Scientist: The target is an EthD family reductase from Bacillus sp. EB106-08-02-XG196: MAKMVIMYEEPTDKEKFDQHYFDVHVPLGRKIPNIIKDSVHRVVDSQNTNLNFYLMTILEFENMEKLQEAFANPKQNK

The starting nanobody, numbered sequentially along its chain, is: QVQLQESGGGLVQPGGSLRLSCAASGTSLGLTDMGWYRQAPGKERELVASILIFGIIDYAESVEGRFTISRDNVKNTLYLQMNSLKPEDTAMYYCRDFFKDSWGQGTQVTVSS

Folding the sequences together gives this model.
């Protein structure tokens, strides 16, 4: 079992962030292969850091190989 | 504060190519969803291409196969390679950081004989 955790910093405009995230980001994220489970969590508080986190997403994969397959990059930036 | 600055626009003949650049500061392009929009005179601004935080790419049907979005995380720059340009591609092109809701000032692309 392999998990990917994504932490999003507090946006300038929470309403516009949420609109993009749920209306665009999530539907396009369905193109990511091999996801077994996903969950989205509001961050209530951030301590011992200068960063203000807003949202956390957890993606679960069967194993590291399936995770690496899902994010294969056929072209590198120069 | 996020700042986005487009460049690379210009006048080109039909069938030609251009590469647009969007230099970013105050954000890391690899940690956000980015997109290119265009607005032709008298029309609404439309999404042309997007690249999500994990490299998922989406194109408008009208440009798929001709345009390529990419980014360089070392230079913190977003690119739009535009090939086989048509007069219909004439527009002001903007880059956008979706999470910060930030826009560049735009670069003009004109396709004319």
């Amino acid at each position: 079992m392999a998990k990917m955790v994504i932490m999003y910093e507090e946006p300038t405009d929470k309403e516009k962030f949420d609109q993009h995230y749920f209306d665009v980001h999530v539907p396009l994220g369905r193109k990511i292969p091999n996801i077994i489970k996903d969950s989205v969590h509001r961050v209530v508080d951030s301590q011992n850091t200068n960063l203000n986190f807003y949202l956390m997403t957890i993606l679960e994969f069967e194993n590291m190989e399936k995770l690496q397959e899902a994010f294969a990059n056929p072209k590198q930036n120069k | 504060q996020v700042q986005l600055q487009e460049s690379g626009g210009g006048l080109v003949q039909p069938g030609g190519s251009l590469r647009l650049s969007c230099a970013a500061s105050g954000t890391s392009l690899g940690l956000t969803d980015m997109g290119w929009y265009r607005q032709a005179p008298g029309k609404e601004r439309e999404l042309v291409a997007s690249i999500l935080i994990f490299g998922i790419i989406d194109y408008a049907e009208s440009v798929e196969g001709r345009f390529t979005i990419s980014r360089d995380n070392v230079k913190n720059t977003l690119y739009l390679q535009m090939n086989s340009l048509k007069p219909e591609d004439t527009a002001m092109y903007y880059c956008r950081d979706f999470f910060k809701d930030s826009w560049g000032q735009g670069t003009q692309v004109t396709v004319s004989s």

Colleague: All structures and binding outcomes here are computed predictions, not measurements.

Scientist: The binder's Asp33, in CDR1, hydrogen-bonds to the target's His20 and His25. What does D33L do?

Colleague: It is expected to hurt. The variant has no reliable placement on the target, probably because leucine cannot hydrogen-bond to those histidines.

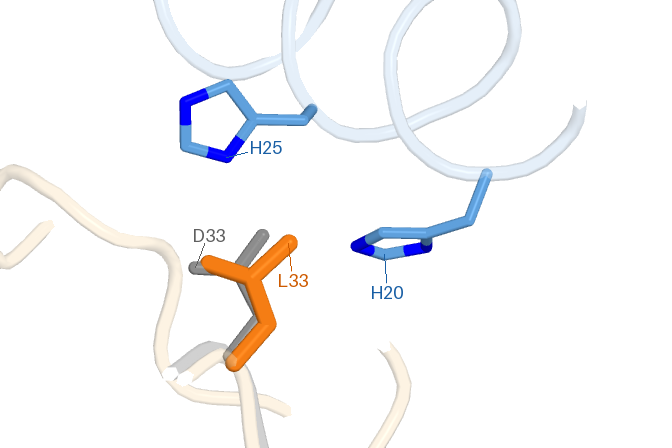
D33L laid onto the earlier pose, with the old side chain gray, the new one orange and target His20 and His25 blue. These views use one predicted model apiece and draw its polar contacts as dashes; the text counts only contacts that most of the models share.

Scientist: And F54Q/D101Y? Binder Phe54 rests against target Met4, Ile6, Ile32 and Phe71, while binder Asp101 forms a salt bridge with target Lys16.

Colleague: Together they are expected to hurt, and the pose becomes uncertain. Losing either hydrophobic contact or the charge pair could be responsible.

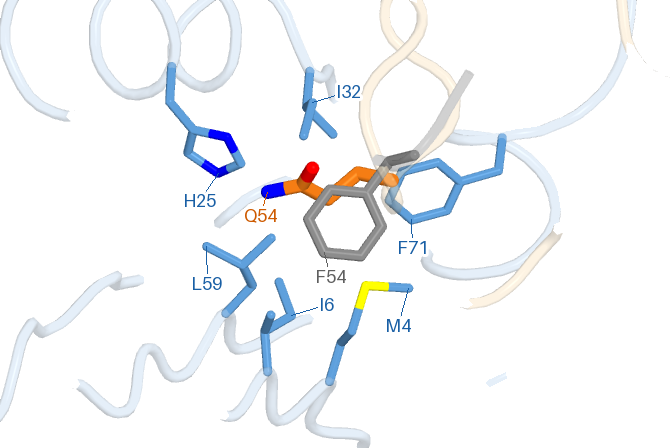
F54Q near target Met4, Ile6, Ile32 and Phe71.

Scientist: Binder Ile57 only grazes target Lys31. What about I57L?

Colleague: That should make little difference. Leucine makes the same marginal contact, and the starting sequence remains the working design.

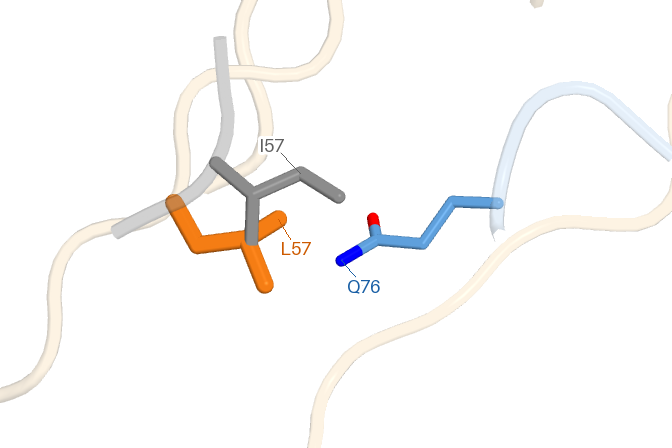
I57L with target Gln76.

Scientist: I56L/F98D changes binder Ile56, against target Leu28, Gly29, Lys31 and Ile32, and binder Phe98, against target His20. How does it fare?

Colleague: This variant is expected to hurt. No dependable pose emerges, so contacts cannot tell us whether the altered branching or the added charge matters.

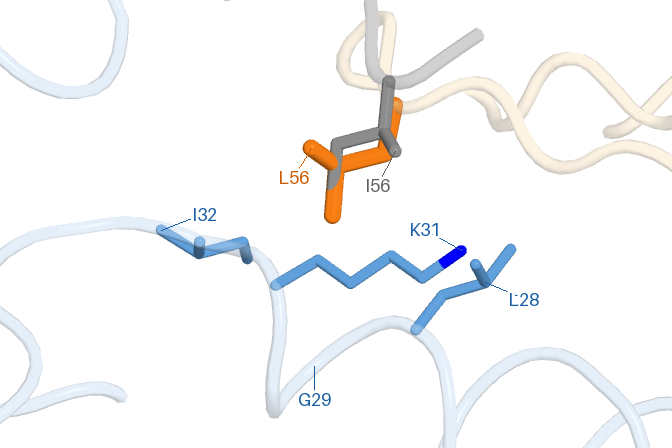
I56L beside target Leu28, Gly29, Lys31 and Ile32.

Scientist: What about F98Y alone, at that contact with target His20?

Colleague: It is expected neither to help nor to hurt, and is not kept. The ring still meets His20, and the hydroxyl apparently adds little.

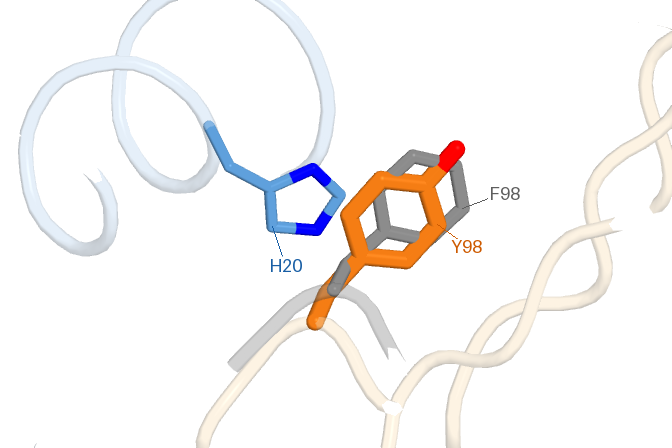
F98Y beside target His20.

Scientist: L31N/F98G removes that ring and replaces binder Leu31, which has no lasting target contact. What happens?

Colleague: The pair is expected to help, and becomes the working design. Asn31 makes no stable contact either, Gly98 only brushes target His20, and binder Asp101 loses its salt bridge to target Lys16. The contacts don't explain the gain.

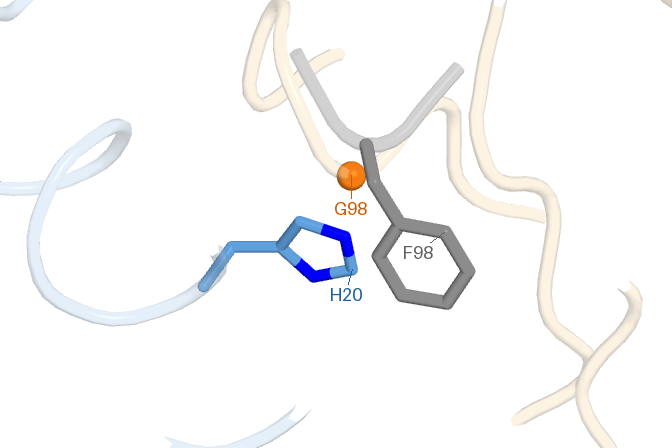
F98G beside target His20.

Scientist: How does F54Q/I57L do on that background? In the starting design, Phe54 meets target Met4, Ile6, Ile32 and Phe71, and Ile57 grazes target Lys31.

Colleague: Here the mutations are expected to help, and both carry forward. The pose shifts: Gln54 contacts target Ile6, Ile32 and Phe71, and Leu57 reaches target Gln76. Binder Ile53 gains target Ile6 and Tyr8, while binder Ile56 trades target Leu28 and Lys31 for Phe71. Earlier variants containing either mutation brought no gain, so the benefit may depend on the combination and its new seating.

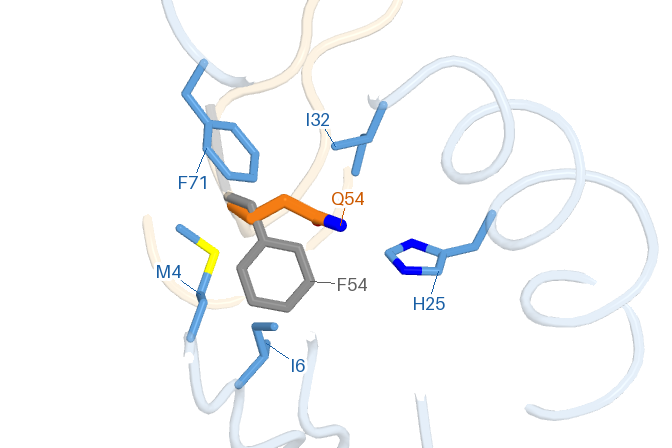
F54Q near target Ile6, Ile32 and Phe71, with the old binder laid onto the new pose.

Scientist: Binder Phe99, in CDR3, now sits among target Tyr8, Phe17, His20, Tyr21 and His25. What does F99A do?

Colleague: It is expected to hurt badly, leaving no trustworthy pose. A methyl group probably cannot fill this aromatic pocket.

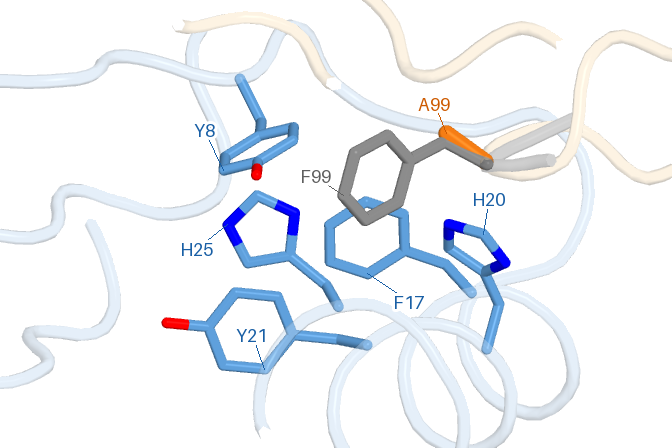
F99A among target Tyr8, Phe17, His20, Tyr21 and His25.

Scientist: And Q54N, which shortens the binder side chain lying against target Ile6, Ile32 and Phe71?

Colleague: Expect that to hurt a great deal. The binder's placement becomes uncertain. Asparagine keeps the amide, so glutamine's extra methylene may be needed to reach this hydrophobic patch.

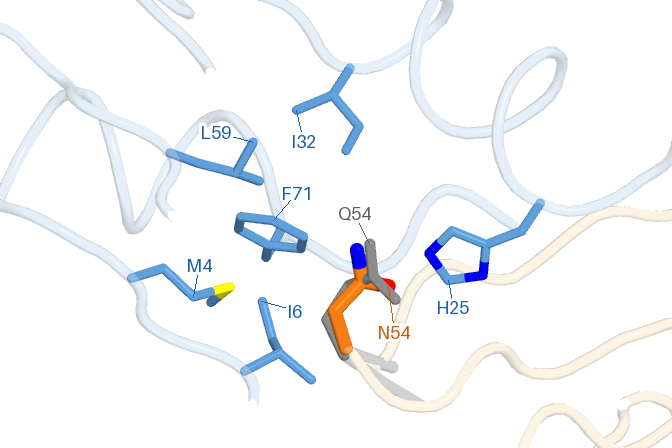
Q54N near target Met4, Ile6, Ile32 and Phe71.

Scientist: D33E/S50F alters binder Asp33, bonded to target His20 and His25, and binder Ser50, which skims target Leu28. What is predicted?

Colleague: The combination is expected to hurt. Glu33 keeps the hydrogen bonds, Phe50 meets target His20, Val24 and Leu28, and binder Arg96 bonds to His20. However, binder Phe99 loses target Tyr21 and His25, and binder Leu52 also loses His25. The added bulk may disturb more valuable packing than it supplies.

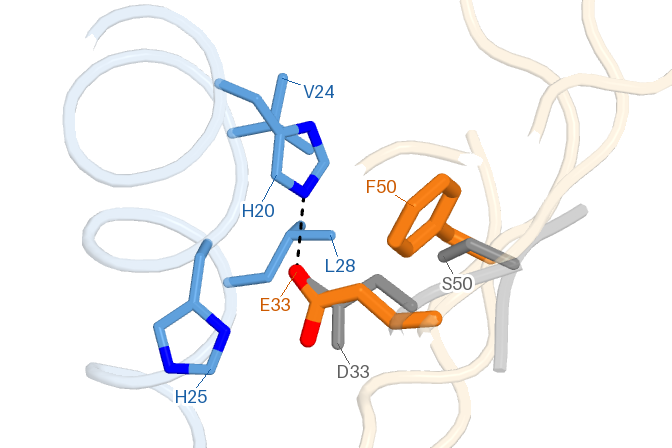
D33E/S50F with target His20, Val24, His25 and Leu28.

Scientist: Binder Ile56, in CDR2, currently touches target Ile32 and Phe71. What about I56W?

Colleague: This mutation is expected to help greatly, and joins the working design. Trp56 lies against target Lys31, Ile32, Pro33 and Phe71 and hydrogen-bonds to the backbone of target Leu28. Binder Gln54 gains target Met4 and binder Asp58 gains target Lys31, although binder Lys100 loses a salt bridge to target Glu9. The indole likely suits this site by combining a broad surface with a hydrogen-bond donor.

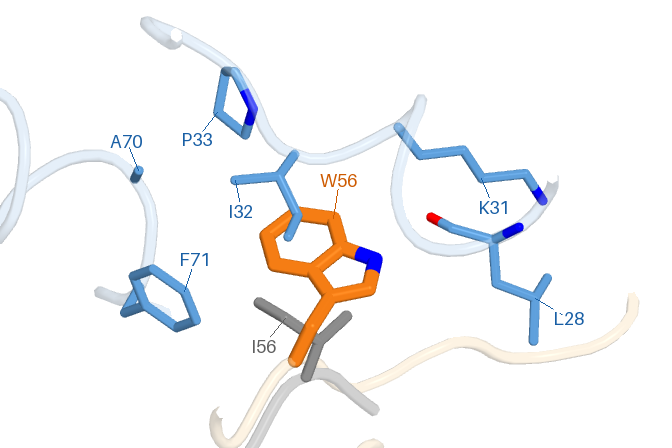
I56W among target Leu28, Lys31, Ile32, Pro33 and Phe71.

Scientist: What of G98R/F99Y? Binder Gly98 brushes target His20, and binder Phe99 occupies the aromatic pocket.

Colleague: They are expected to hurt severely, and no convincing pose results. Arginine might crowd the interface, or the pocket might not accommodate a hydroxyl; this variant cannot separate the two.

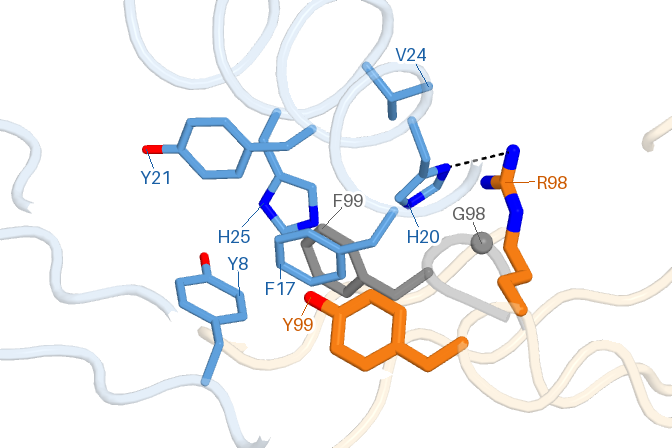
G98R/F99Y with target Tyr8, Phe17, His20, Tyr21 and His25.

Scientist: Binder Trp56 spans target Lys31, Ile32, Pro33 and Phe71 and bonds to Leu28's backbone. How does W56L compare?

Colleague: Leucine is expected to hurt substantially. It retains only target Ile32, and binder Gln54 loses target Met4, though binder Lys100 again pairs with target Glu9. Hydrophobicity alone seems insufficient at this position.

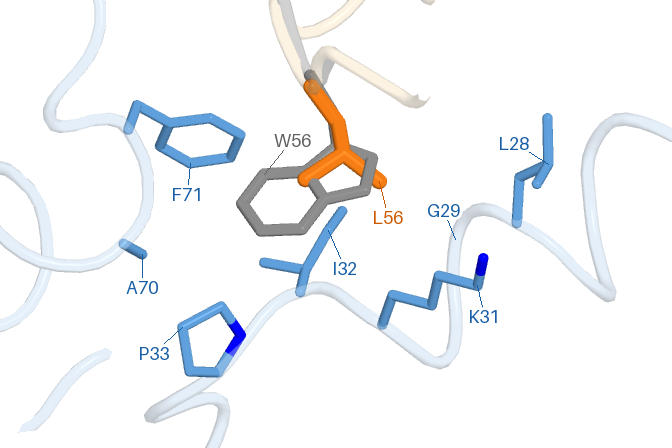
W56L among target Leu28, Lys31, Ile32, Pro33 and Phe71.

Scientist: And D33S/R96Q? Binder Asp33 bonds to target His20 and His25, while binder Arg96 has only a glancing contact with His20.

Colleague: That pair is expected to hurt considerably. Ser33 bonds only to His25, Gln96 stays marginal, and binder Trp56 loses its bond to target Leu28. Short, neutral serine probably cannot bridge the histidines, though R96Q may contribute.

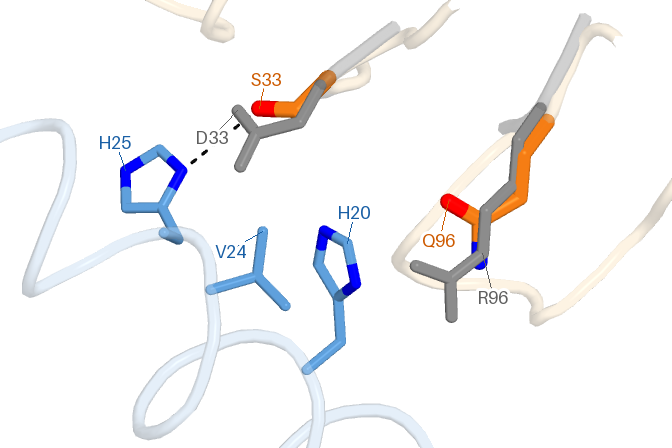
D33S/R96Q near target His20, Val24 and His25.

Scientist: Y59H/F99S changes binder Tyr59, which lacks a consistent target contact, and binder Phe99 in the aromatic pocket. What follows?

Colleague: It is expected to hurt heavily. Ser99 touches only target Phe17. Hydrogen bonds from binder Asn31 to target Glu9 and from binder Trp56 to target Leu28 disappear, while binder Lys100 pairs with Glu9. Given F99A, the emptied pocket is the likelier cause.

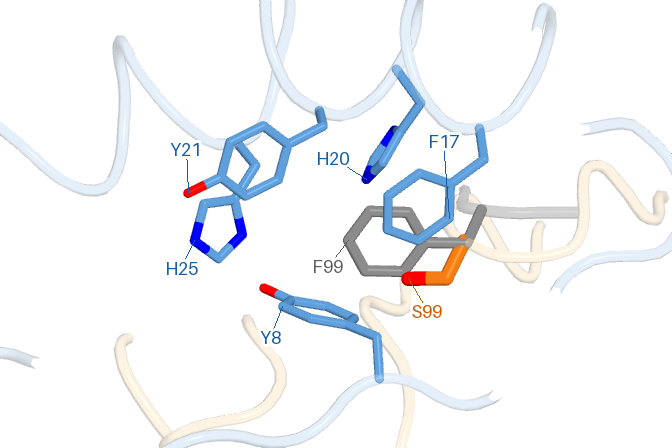
F99S among target Tyr8, Phe17, His20, Tyr21 and His25.

Scientist: L57F/F99W enlarges binder Leu57, against target Gln76, and the same pocket residue. How does that fare?

Colleague: These mutations are expected to hurt a lot. Phe57 contacts target Lys75 and Gln76, with a backbone hydrogen bond to the latter. Trp99 meets target Tyr8, Glu9 and Phe17 but misses His20, Tyr21 and His25, and binder Trp56 loses its bond to target Leu28. Tryptophan may be too large for the pocket, although its effect is not isolated.

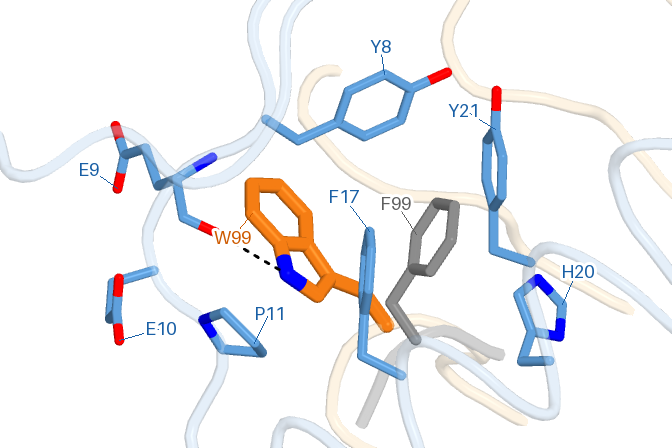
F99W with target Tyr8, Glu9, Phe17, His20 and Tyr21.

Scientist: Which design comes out best overall?

Colleague: The one carrying L31N/F54Q/I56W/I57L/F98G, predicted to bind far better than the start, with a confidently modelled interface: QVQLQESGGGLVQPGGSLRLSCAASGTSLGNTDMGWYRQAPGKERELVASILIQGWLDYAESVEGRFTISRDNVKNTLYLQMNSLKPEDTAMYYCRDGFKDSWGQGTQVTVSS

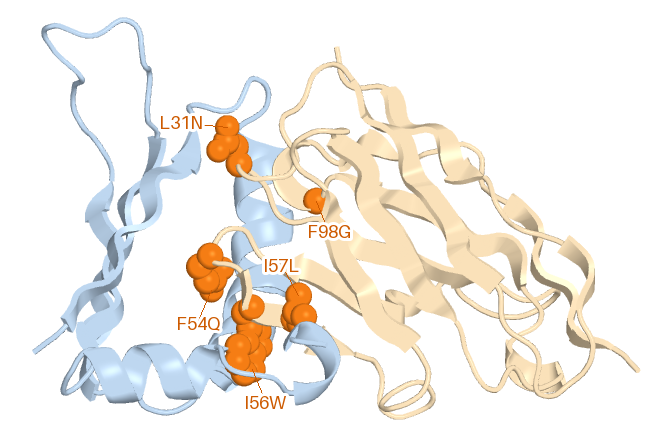
The whole final complex, with the target pale blue, the binder pale orange and side chains that differ from the start as orange spheres.

Scientist: So what does this target want from a binder?

Colleague: The predictions favor phenylalanine at binder position 99, in the pocket formed by target Tyr8, Phe17, His20, Tyr21 and His25, and tryptophan at 56, covering target Lys31 to Pro33 and Phe71 while bonding to Leu28's backbone. They also favor aspartate at 33 for the target's His20 and His25, and a side chain with glutamine's reach at 54 for the patch around target Ile6.

Around that core, binder Leu52, Ile53 and Leu57 add packing, and binder Asn31 bonds to target Glu9. In the final model, binder Asp58 and Asp101 form salt bridges with target Lys31 and Lys16, respectively. Binder position 98 appears not to need a ring.

The predictions argue against small residues at 99, aliphatic replacements for Trp56, asparagine at 54 and leucine at 33. Larger rings at 99, serine or glutamate at 33 and bulk at 50 also look unfavorable, though each appears only alongside another mutation. Extra contacts seem to be a poor trade when they disturb the fit of the binder's Phe99 or Trp56.